The starting design is an antibody Fv modelled against a largely helical face of the ATP-cone domain of the transcriptional repressor NrdR from Actinobacillus pleuropneumoniae serotype 3. All structures and binding effects described here are computed, not measured.

Target sequence: PYVIKNNGNRVPSDANKLRVSLSRALEKRPVSADDLEKAISKIIIQLQSTGEREVPSKLVGSLAMDALKQLDKVAYIRFASVYLSFDDIEE

Starting design: VH: QITLKESGPTLVKPTQTLTLTCTFSGFSLSTGYVDVSWIRQPPGKALEWLALIYFAGEKENNPSLKSRLTVTKDTSKNQVVLTMTNMDPVDTATYYCARVFGWGYFAYWGQGTLVTVSS VL: DIQMTQSPSSLSTSVGDRVTITCRASQGIIRGLAWYQQKPGKAPKLLIYEASNLQSGVASRFSGSGSGTDFTFTISSLQPEDVATYFCQQDDDFPLTFGQGTKLEIK

The predicted pose of the binder on its target:
């Protein structure tokens, strides 16, 4: 499916982009490449199960956080810092 | 508005331990997803990243300094504390605390405090 | 470690001119580049994050572009208040690293 970004732009979903983000969060963590790929596959299956051609990037982010929480606490914290930091900005 | 302010000694003798405190105003460290970093700048030189403490307490230190650095957070005082051991004249710099965004860029900085290491 | 190299180290130009500063990373980075302005005696001010995104409250004459190892910061029309030192910074990998700076002056 395609991912709708927070700014409204539409991009195709891409396991490679998801892999880059998760790998960044998992840097130097004791999580195997096999476990990372299983997590990516699970996220993609969950997105496909919505039946939607397009999904919001917030859904992709929340699924990624759920997966990382099961894999590694530190990786989850790193990803959550990136994903949630804008909620604290005053405008 | 969010503000950060560094406090601590401005003069430290070689071999002593430096302790700097970053105090936050305008939001709470206990309730936000706030990551904090320390960065220093020797006079006339480039900025050097020192350390980062994530909202949940996990830490990243610059490996060139990691045995000398400790970063802690006291959410009840809305403070982040940097401790740096075995100070040397080459550590003379302006020290900043900053709020971390994204993977590690800094939108909010303290005013900085100059620390001079001298006999 | 990812080393960031800026060019030029200093630059003197006229009000109204287009200013271009470049930053090269020692290895490829993905959208983890920021640009800062620093005036004497002051903390750095974030201008650009993730290579091309303008920080809130920053004038539109500032812009950034690039990918991989080569990044560019541009001031479309230099103003007197833009006299400062400009730094790039990568957040793609720890340790976070900064460029050495470009000192911008007006003729």
């Amino acid at each position: 499916p395609y991912v709708i970004k927070n700014n409204g732009n539409r991009v195709p979903s891409d396991a490679n982009k998801l892999r880059v983000s998760l790998s960044r969060a998992l840097e130097k963590r004791p999580v195997s490449a096999d476990d990372l790929e299983k997590a990516i596959s699970k996220i993609i299956i969950q997105l496909q199960s919505t039946g939607e051609r397009e999904v919001p990037s917030k859904l992709v982010g929340s699924l990624a956080m759920d997966a990382l929480k099961q894999l590694d606490k530190v990786a989850y914290i790193r990803f959550a810092s990136v994903y949630l930091s804008f909620d604290d900005i005053e405008e | 508005q969010i503000t950060l302010k560094e406090s601590g000694p401005t003069l430290v003798k070689p071999t002593q331990t430096l302790t700097l405190t970053c105090t936050f105003s305008g939001f709470s460290l206990s309730t936000g997803y706030v990551d904090v970093s320390w960065i220093r700048q020797p006079p006339g030189k480039a900025l050097e990243w020192l350390a980062l403490i994530y909202f949940a307490g996990e830490k990243e230190n610059n490996p060139s300094l990691k045995s000398r650095l400790t970063v802690t957070k006291d959410t009840s005082k809305n403070q982040v504390v940097l401790t740096m051991t075995n100070m040397d004249p080459v550590d003379t710099a302006t020290y900043y605390c900053a709020r971390v965004f994204g993977w590690g860029y800094f939108a909010y900085w303290g005013q900085g405090t100059l620390v001079t290491v001298s006999s | 470690d990812i080393q960031m190299t800026q060019s030029p180290s200093s630059l003197s130009t006229s009000v109204g001119d287009r200013v271009t500063i470049t930053c090269r990373a020692s290895q490829g980075i993905i959208r983890g580049l920021a640009w800062y302005q620093q005036k004497p005696g002051k903390a750095p001010k974030l201008l650009i994050y993730e290579a091309s995104n303008l920080q809130s409250g920053v004038a539109s004459r500032f812009s950034g572009s690039g990918s991989g190892t080569d990044f560019t910061f541009t001031i479309s029309s230099l103003q007197p208040e833009d006299v400062a030192t400009y730094f790039c910074q990568q957040d793609d990998d720890f340790p976070l690293t900064f460029g050495q700076g470009t000192k911008l002056e007006i003729k």

Numbering is sequential along each chain. In CDR-H2, heavy-chain Tyr54, Phe55 and Ala56 gather around target Ile77, while heavy-chain Glu60 forms a salt bridge with target Arg78. Heavy-chain Trp103, in CDR-H3, lies against target Arg24, Ala25, Arg78, Phe79 and Val82. CDR-L3 makes backbone hydrogen bonds to target Arg24 and places light-chain Asp93 near the similarly charged target Glu27.

## Step 1: heavy-chain 55 and 101

Would changing heavy-chain phenylalanine 55 to tryptophan and phenylalanine 101 to lysine make binding worse or better? Better, the prediction says, and this variant becomes the parent sequence.

Trp55 keeps the phenylalanine's contacts with target Ile77 and Ala80, reaches target Tyr76, and hydrogen-bonds to target Ser81 and the Ile77 backbone. In CDR-H3, position 101 trades hydrophobic contact with target Ile89 for a salt bridge to target Asp87. The pose shifts, taking light-chain Asp93 away from target Glu27 and against target Lys28. Broader packing and better charge pairing may both help, but neither replacement is tested alone.

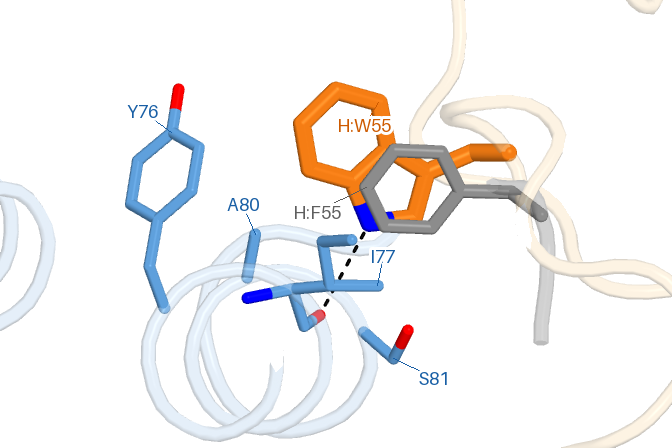
Heavy-chain phenylalanine 55 to tryptophan, with the old side chain gray, the new one orange, and target Tyr76, Ile77, Ala80 and Ser81 blue. Only one of the repeated predictions is pictured each time, with dashes for its possible hydrogen bonds; a bond that most other predictions lack is treated as absent in the text.

## Step 2: heavy-chain 27 and light-chain 93

Is changing heavy-chain phenylalanine 27 to glutamine and light-chain aspartate 93 to tryptophan likely to strengthen binding? No, it is predicted to weaken it greatly, and the parent sequence stays.

Phe27, in CDR-H1, rests on target Phe86, and Asp93 forms a salt bridge with target Lys28. Giving up aromatic packing and a charge pair could explain the drop, but the variant cannot be placed reliably, so its contacts are unknown.

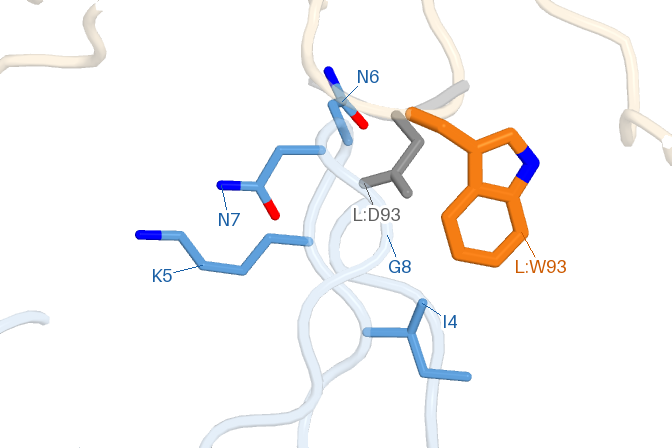
Light-chain aspartate 93 to tryptophan near target Ile4 through Gly8, with the old binder overlaid on the new pose.

## Step 3: heavy-chain 103 and light-chain 32

Does changing heavy-chain tryptophan 103 to phenylalanine and light-chain glycine 32 to tyrosine compromise binding? No, predicted binding is about the same, and neither replacement is kept.

Phe103 meets target Arg24, Ala25, Arg78 and Val82 as the tryptophan does, suggesting that a smaller ring can serve. In CDR-L1, Gly32 only grazes target Arg24, whereas Tyr32 lies against it and target Glu27. The added contact brings the pair no net gain.

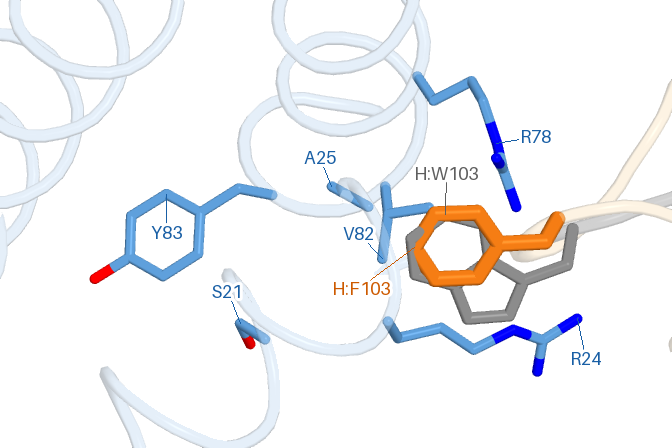
Heavy-chain tryptophan 103 to phenylalanine among target Arg24, Ala25, Arg78 and Val82.

## Step 4: heavy-chain 102 and light-chain 50

What does changing heavy-chain glycine 102 to isoleucine and light-chain glutamate 50 to tyrosine do to affinity? Nothing meaningful; computed affinity holds steady, and the parent sequence is retained.

Gly102 in CDR-H3 and Glu50 in CDR-L2 merely brush target Val82 and Arg24, respectively. The variant sits differently, with Ile102 against target Ile45 and Gln46, and Tyr50 against target Thr50, Glu52 and Leu59. Similar outcomes can therefore conceal different interfaces.

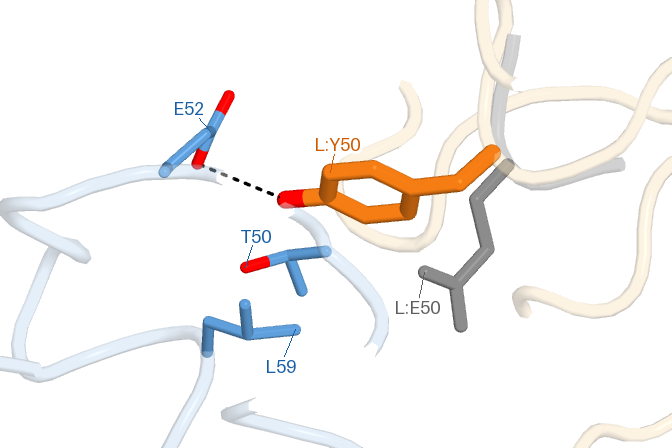
Light-chain glutamate 50 to tyrosine beside target Thr50, Glu52 and Leu59, with the old binder overlaid on the new pose.

## Step 5: heavy-chain 55

Does changing heavy-chain tryptophan 55 to isoleucine give a better or a worse binder? A far worse one is predicted, and the replacement is dropped.

Trp55 spreads across target Tyr76, Ile77, Ala80 and Ser81, while the variant finds no dependable placement. Isoleucine is also hydrophobic, but its short, branched side chain probably cannot cover this helix as a flat ring does.

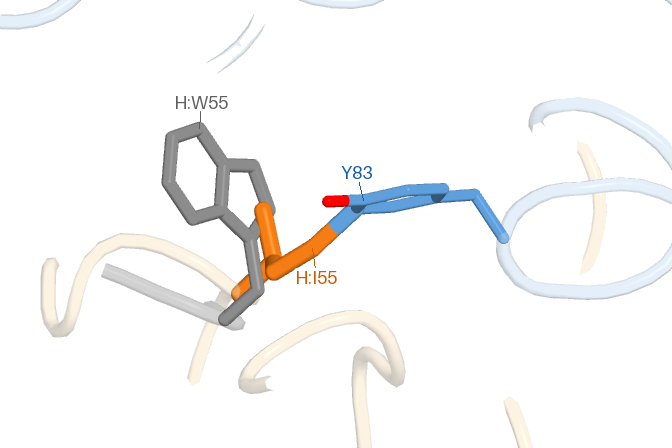
Heavy-chain tryptophan 55 to isoleucine near target Tyr83, with the old binder overlaid on the new pose.

## Step 6: heavy-chain 55 and 58

Would one anticipate weaker binding after changing heavy-chain tryptophan 55 to serine and glutamate 58 to tyrosine? Yes, much weaker binding is predicted, so the parent sequence stands.

Serine removes the ring at 55. Tyrosine removes the charge of Glu58, which pairs with target Lys73 while leaning on target Ile77. Either loss in CDR-H2 could matter, and the modelled complex is too uncertain to separate them.

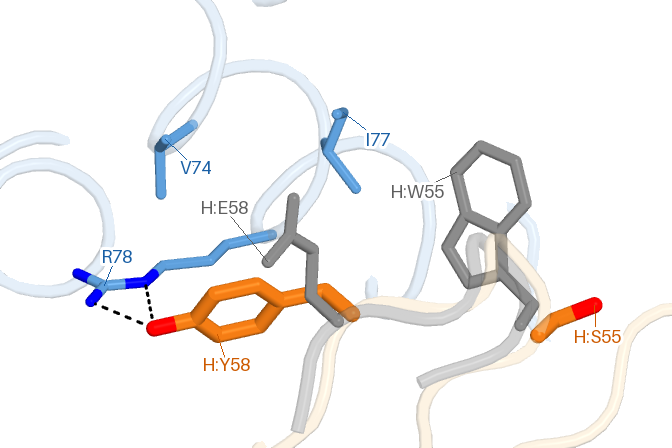
Heavy-chain tryptophan 55 to serine and glutamate 58 to tyrosine near target Val74, Ile77 and Arg78, with the old binder overlaid on the new pose.

## Step 7: heavy-chain 35 and 103

Hypothetically, would changing heavy-chain aspartate 35 to histidine and tryptophan 103 to phenylalanine make binding worse or better? Far worse, by prediction, and both are discarded.

Asp35, in CDR-H1, hydrogen-bonds to target Ser81, and a bulkier histidine may not fit there. Since Phe103 is tolerated in step 3, suspicion falls on His35, although it is not tested alone and the variant's contacts are unreliable.

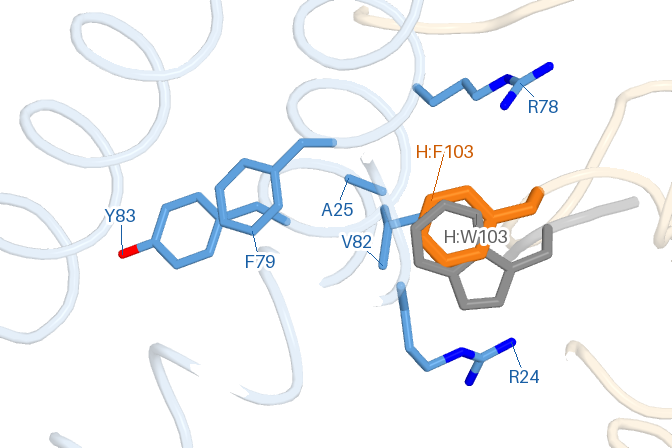
Heavy-chain tryptophan 103 to phenylalanine with target Arg24, Ala25, Arg78, Phe79 and Val82.

## Step 8: heavy-chain 33

Is changing heavy-chain tyrosine 33 to methionine likely to strengthen binding? No, modelled binding falls sharply, and tyrosine stays.

This CDR-H1 ring covers target Ala80 and Leu84. With methionine, no convincing arrangement emerges. A flexible side chain presumably supports this hydrophobic patch less well than a rigid ring.

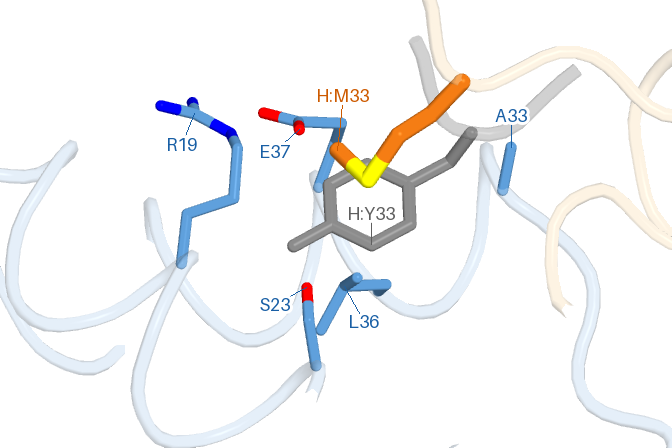
Heavy-chain tyrosine 33 to methionine near target Arg19, Ser23 and Leu36, with the old binder overlaid on the new pose.

## Step 9: heavy-chain 56 and 58

Does changing heavy-chain alanine 56 to methionine and glutamate 58 to glutamine compromise binding? Yes, predicted binding is severely compromised, and the parent sequence is unchanged.

Both original residues touch target Ile77. Methionine may crowd that spot, and neutral glutamine cannot keep the salt bridge to target Lys73. Without a trustworthy structure of the variant, both explanations remain open.

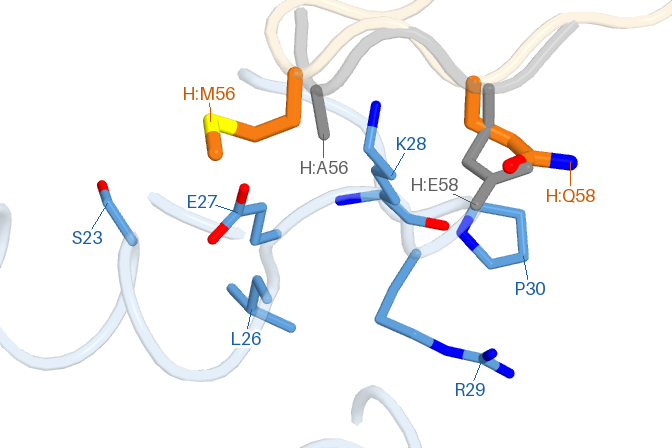
Heavy-chain alanine 56 to methionine and glutamate 58 to glutamine near target Ser23 and Leu26 through Pro30, with the old binder overlaid on the new pose.

## Step 10: light-chain 92 and 93

Would one anticipate weaker binding after changing light-chain aspartate 92 to tryptophan and aspartate 93 to arginine? No, better binding is expected, and both replacements enter the parent sequence.

Asp92 has no lasting partner, whereas Trp92 lies on target Val20 and Arg24. Position 93 switches its salt bridge from target Lys28 to target Glu27. The new nonpolar contact, the new charge pairing or both may account for the gain.

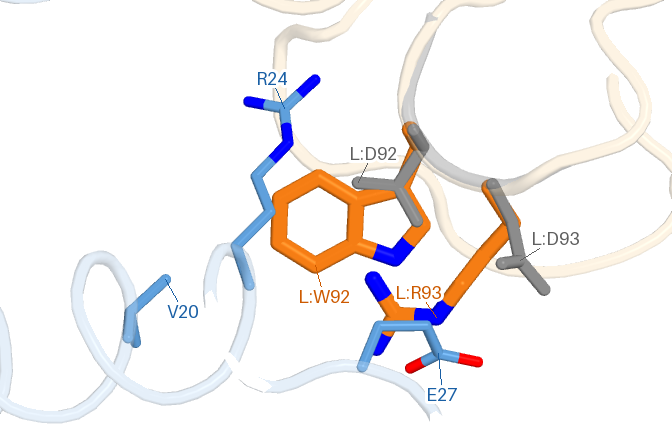
Light-chain aspartate 92 to tryptophan and aspartate 93 to arginine beside target Val20, Arg24 and Glu27, with the old binder overlaid on the new pose.

## Step 11: light-chain 31 and 32

What does changing light-chain arginine 31 to tyrosine and glycine 32 to leucine do to affinity? It raises predicted affinity slightly, and both are carried forward.

Neither residue at 31 engages the target consistently, but Leu32 settles against target Arg24, which glycine scarcely reaches. Heavy-chain Trp103 and light-chain Trp92 gain backbone hydrogen bonds to that arginine. Light-chain Asp91 and Arg93, however, lose their respective salt bridges with target Arg24 and Glu27, perhaps limiting the benefit.

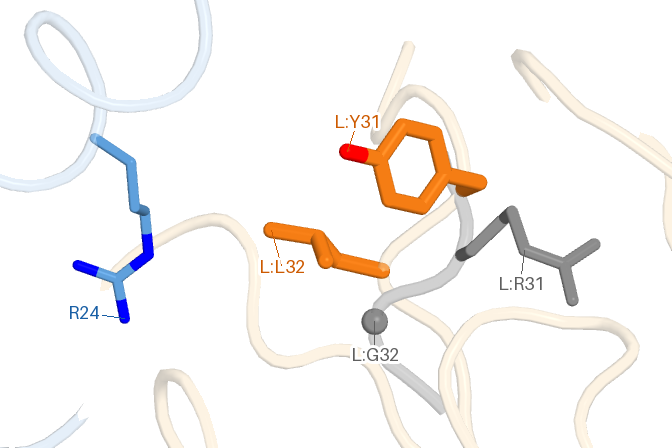
Light-chain arginine 31 to tyrosine and glycine 32 to leucine with target Arg24.

## Step 12: light-chain 91

Does changing light-chain aspartate 91 to tyrosine make a better or a worse binder? Neither; it is predicted to stay comparable, and aspartate is retained.

Either residue at this CDR-L3 position bonds to target Arg24 through its backbone, which may be why the side chain matters little. Elsewhere, the heavy chain gains contact with target Phe86 and Asp87, while light-chain Trp92 loses target Val20.

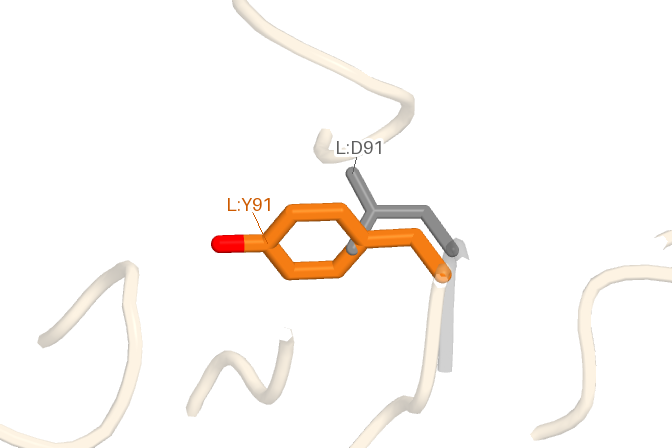
Light-chain aspartate 91 to tyrosine, with no target residue near enough to draw.

## Step 13: light-chain 30

Would changing light-chain isoleucine 30 to glutamate make binding worse or better? Better, as modelled, and the variant becomes the parent sequence.

Both side chains touch target Val20 from CDR-L1, and light-chain Tyr31 now joins in. Glutamate shows no salt bridge, so the contacts explain the gain only partly.

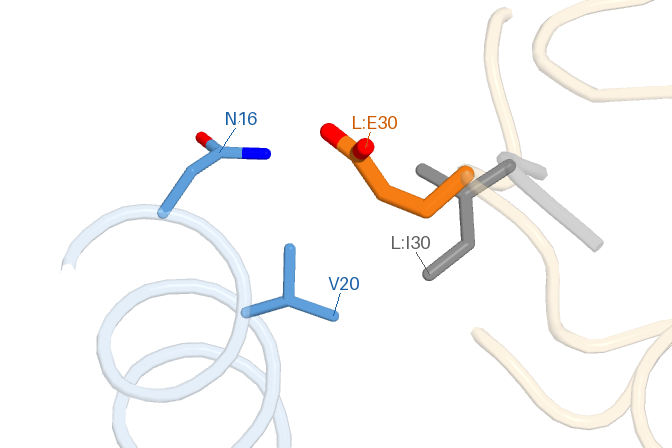
Light-chain isoleucine 30 to glutamate beside target Asn16 and Val20.

## Step 14: heavy-chain 55

Is changing heavy-chain tryptophan 55 to phenylalanine likely to strengthen binding? No, the predicted effect is neutral, and tryptophan stays.

Phe55 still covers target Ile77 and Ala80, but lacks the hydrogen bond to the Ile77 backbone. Set beside the isoleucine and serine variants, this suggests that the aromatic ring matters more than that bond. New CDR-H3 contacts with target Phe86 and Glu91 may also compensate.

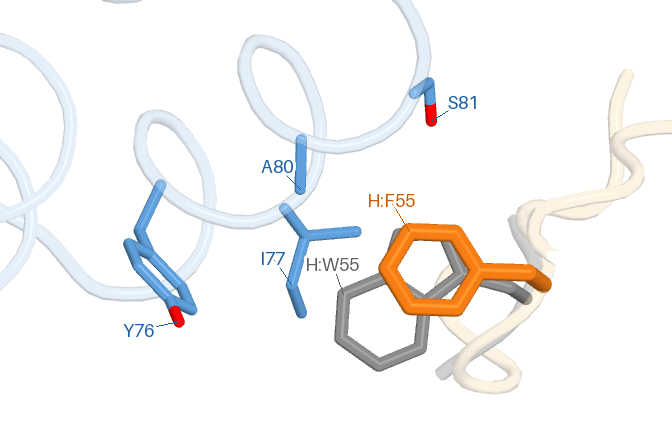
Heavy-chain tryptophan 55 to phenylalanine with target Tyr76, Ile77, Ala80 and Ser81.

## The resulting design and the target's preferences

The best design is the step 13 variant: VH: QITLKESGPTLVKPTQTLTLTCTFSGFSLSTGYVDVSWIRQPPGKALEWLALIYWAGEKENNPSLKSRLTVTKDTSKNQVVLTMTNMDPVDTATYYCARVKGWGYFAYWGQGTLVTVSS VL: DIQMTQSPSSLSTSVGDRVTITCRASQGIEYLLAWYQQKPGKAPKLLIYEASNLQSGVASRFSGSGSGTDFTFTISSLQPEDVATYFCQQDWRFPLTFGQGTKLEIK

It carries heavy-chain Trp55 and Lys101 with light-chain Glu30, Tyr31, Leu32, Trp92 and Arg93. It is predicted to bind far better than the starting design, with moderate confidence in the modelled interface.

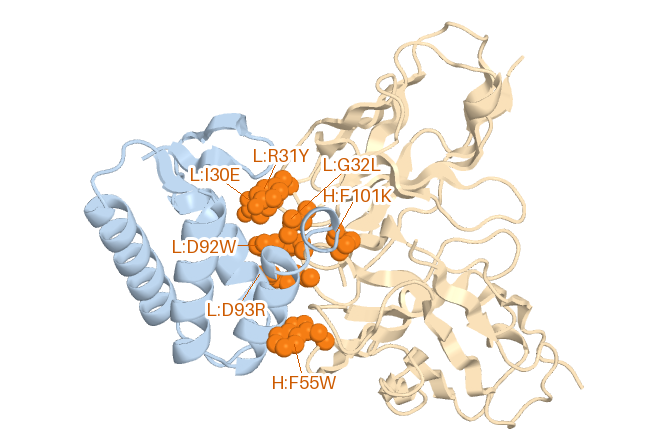
The whole final complex, with the target pale blue, the binder pale orange and side chains that differ from the start as orange spheres.

The predictions favor aromatic side chains at heavy-chain 33 and 55, over target Ile77, Ala80 and Leu84, and at heavy-chain 103, between target Arg24 and Val82. On the less direct evidence of paired replacements, they also favor heavy-chain Phe27, Asp35 facing target Ser81, small Ala56, acidic Glu58 and Lys101 facing target Asp87.

In the light chain, they favor glutamate at 30, tyrosine at 31 and substantial hydrophobic side chains at 32 and 92 around target Val20 and Arg24, with arginine at 93 beside target Glu27. Light-chain 91 accepts aspartate or tyrosine. The clearest thing to avoid is a nonaromatic residue at heavy-chain 33 or 55, where even the hydrophobic substitutes tried are predicted to weaken binding greatly.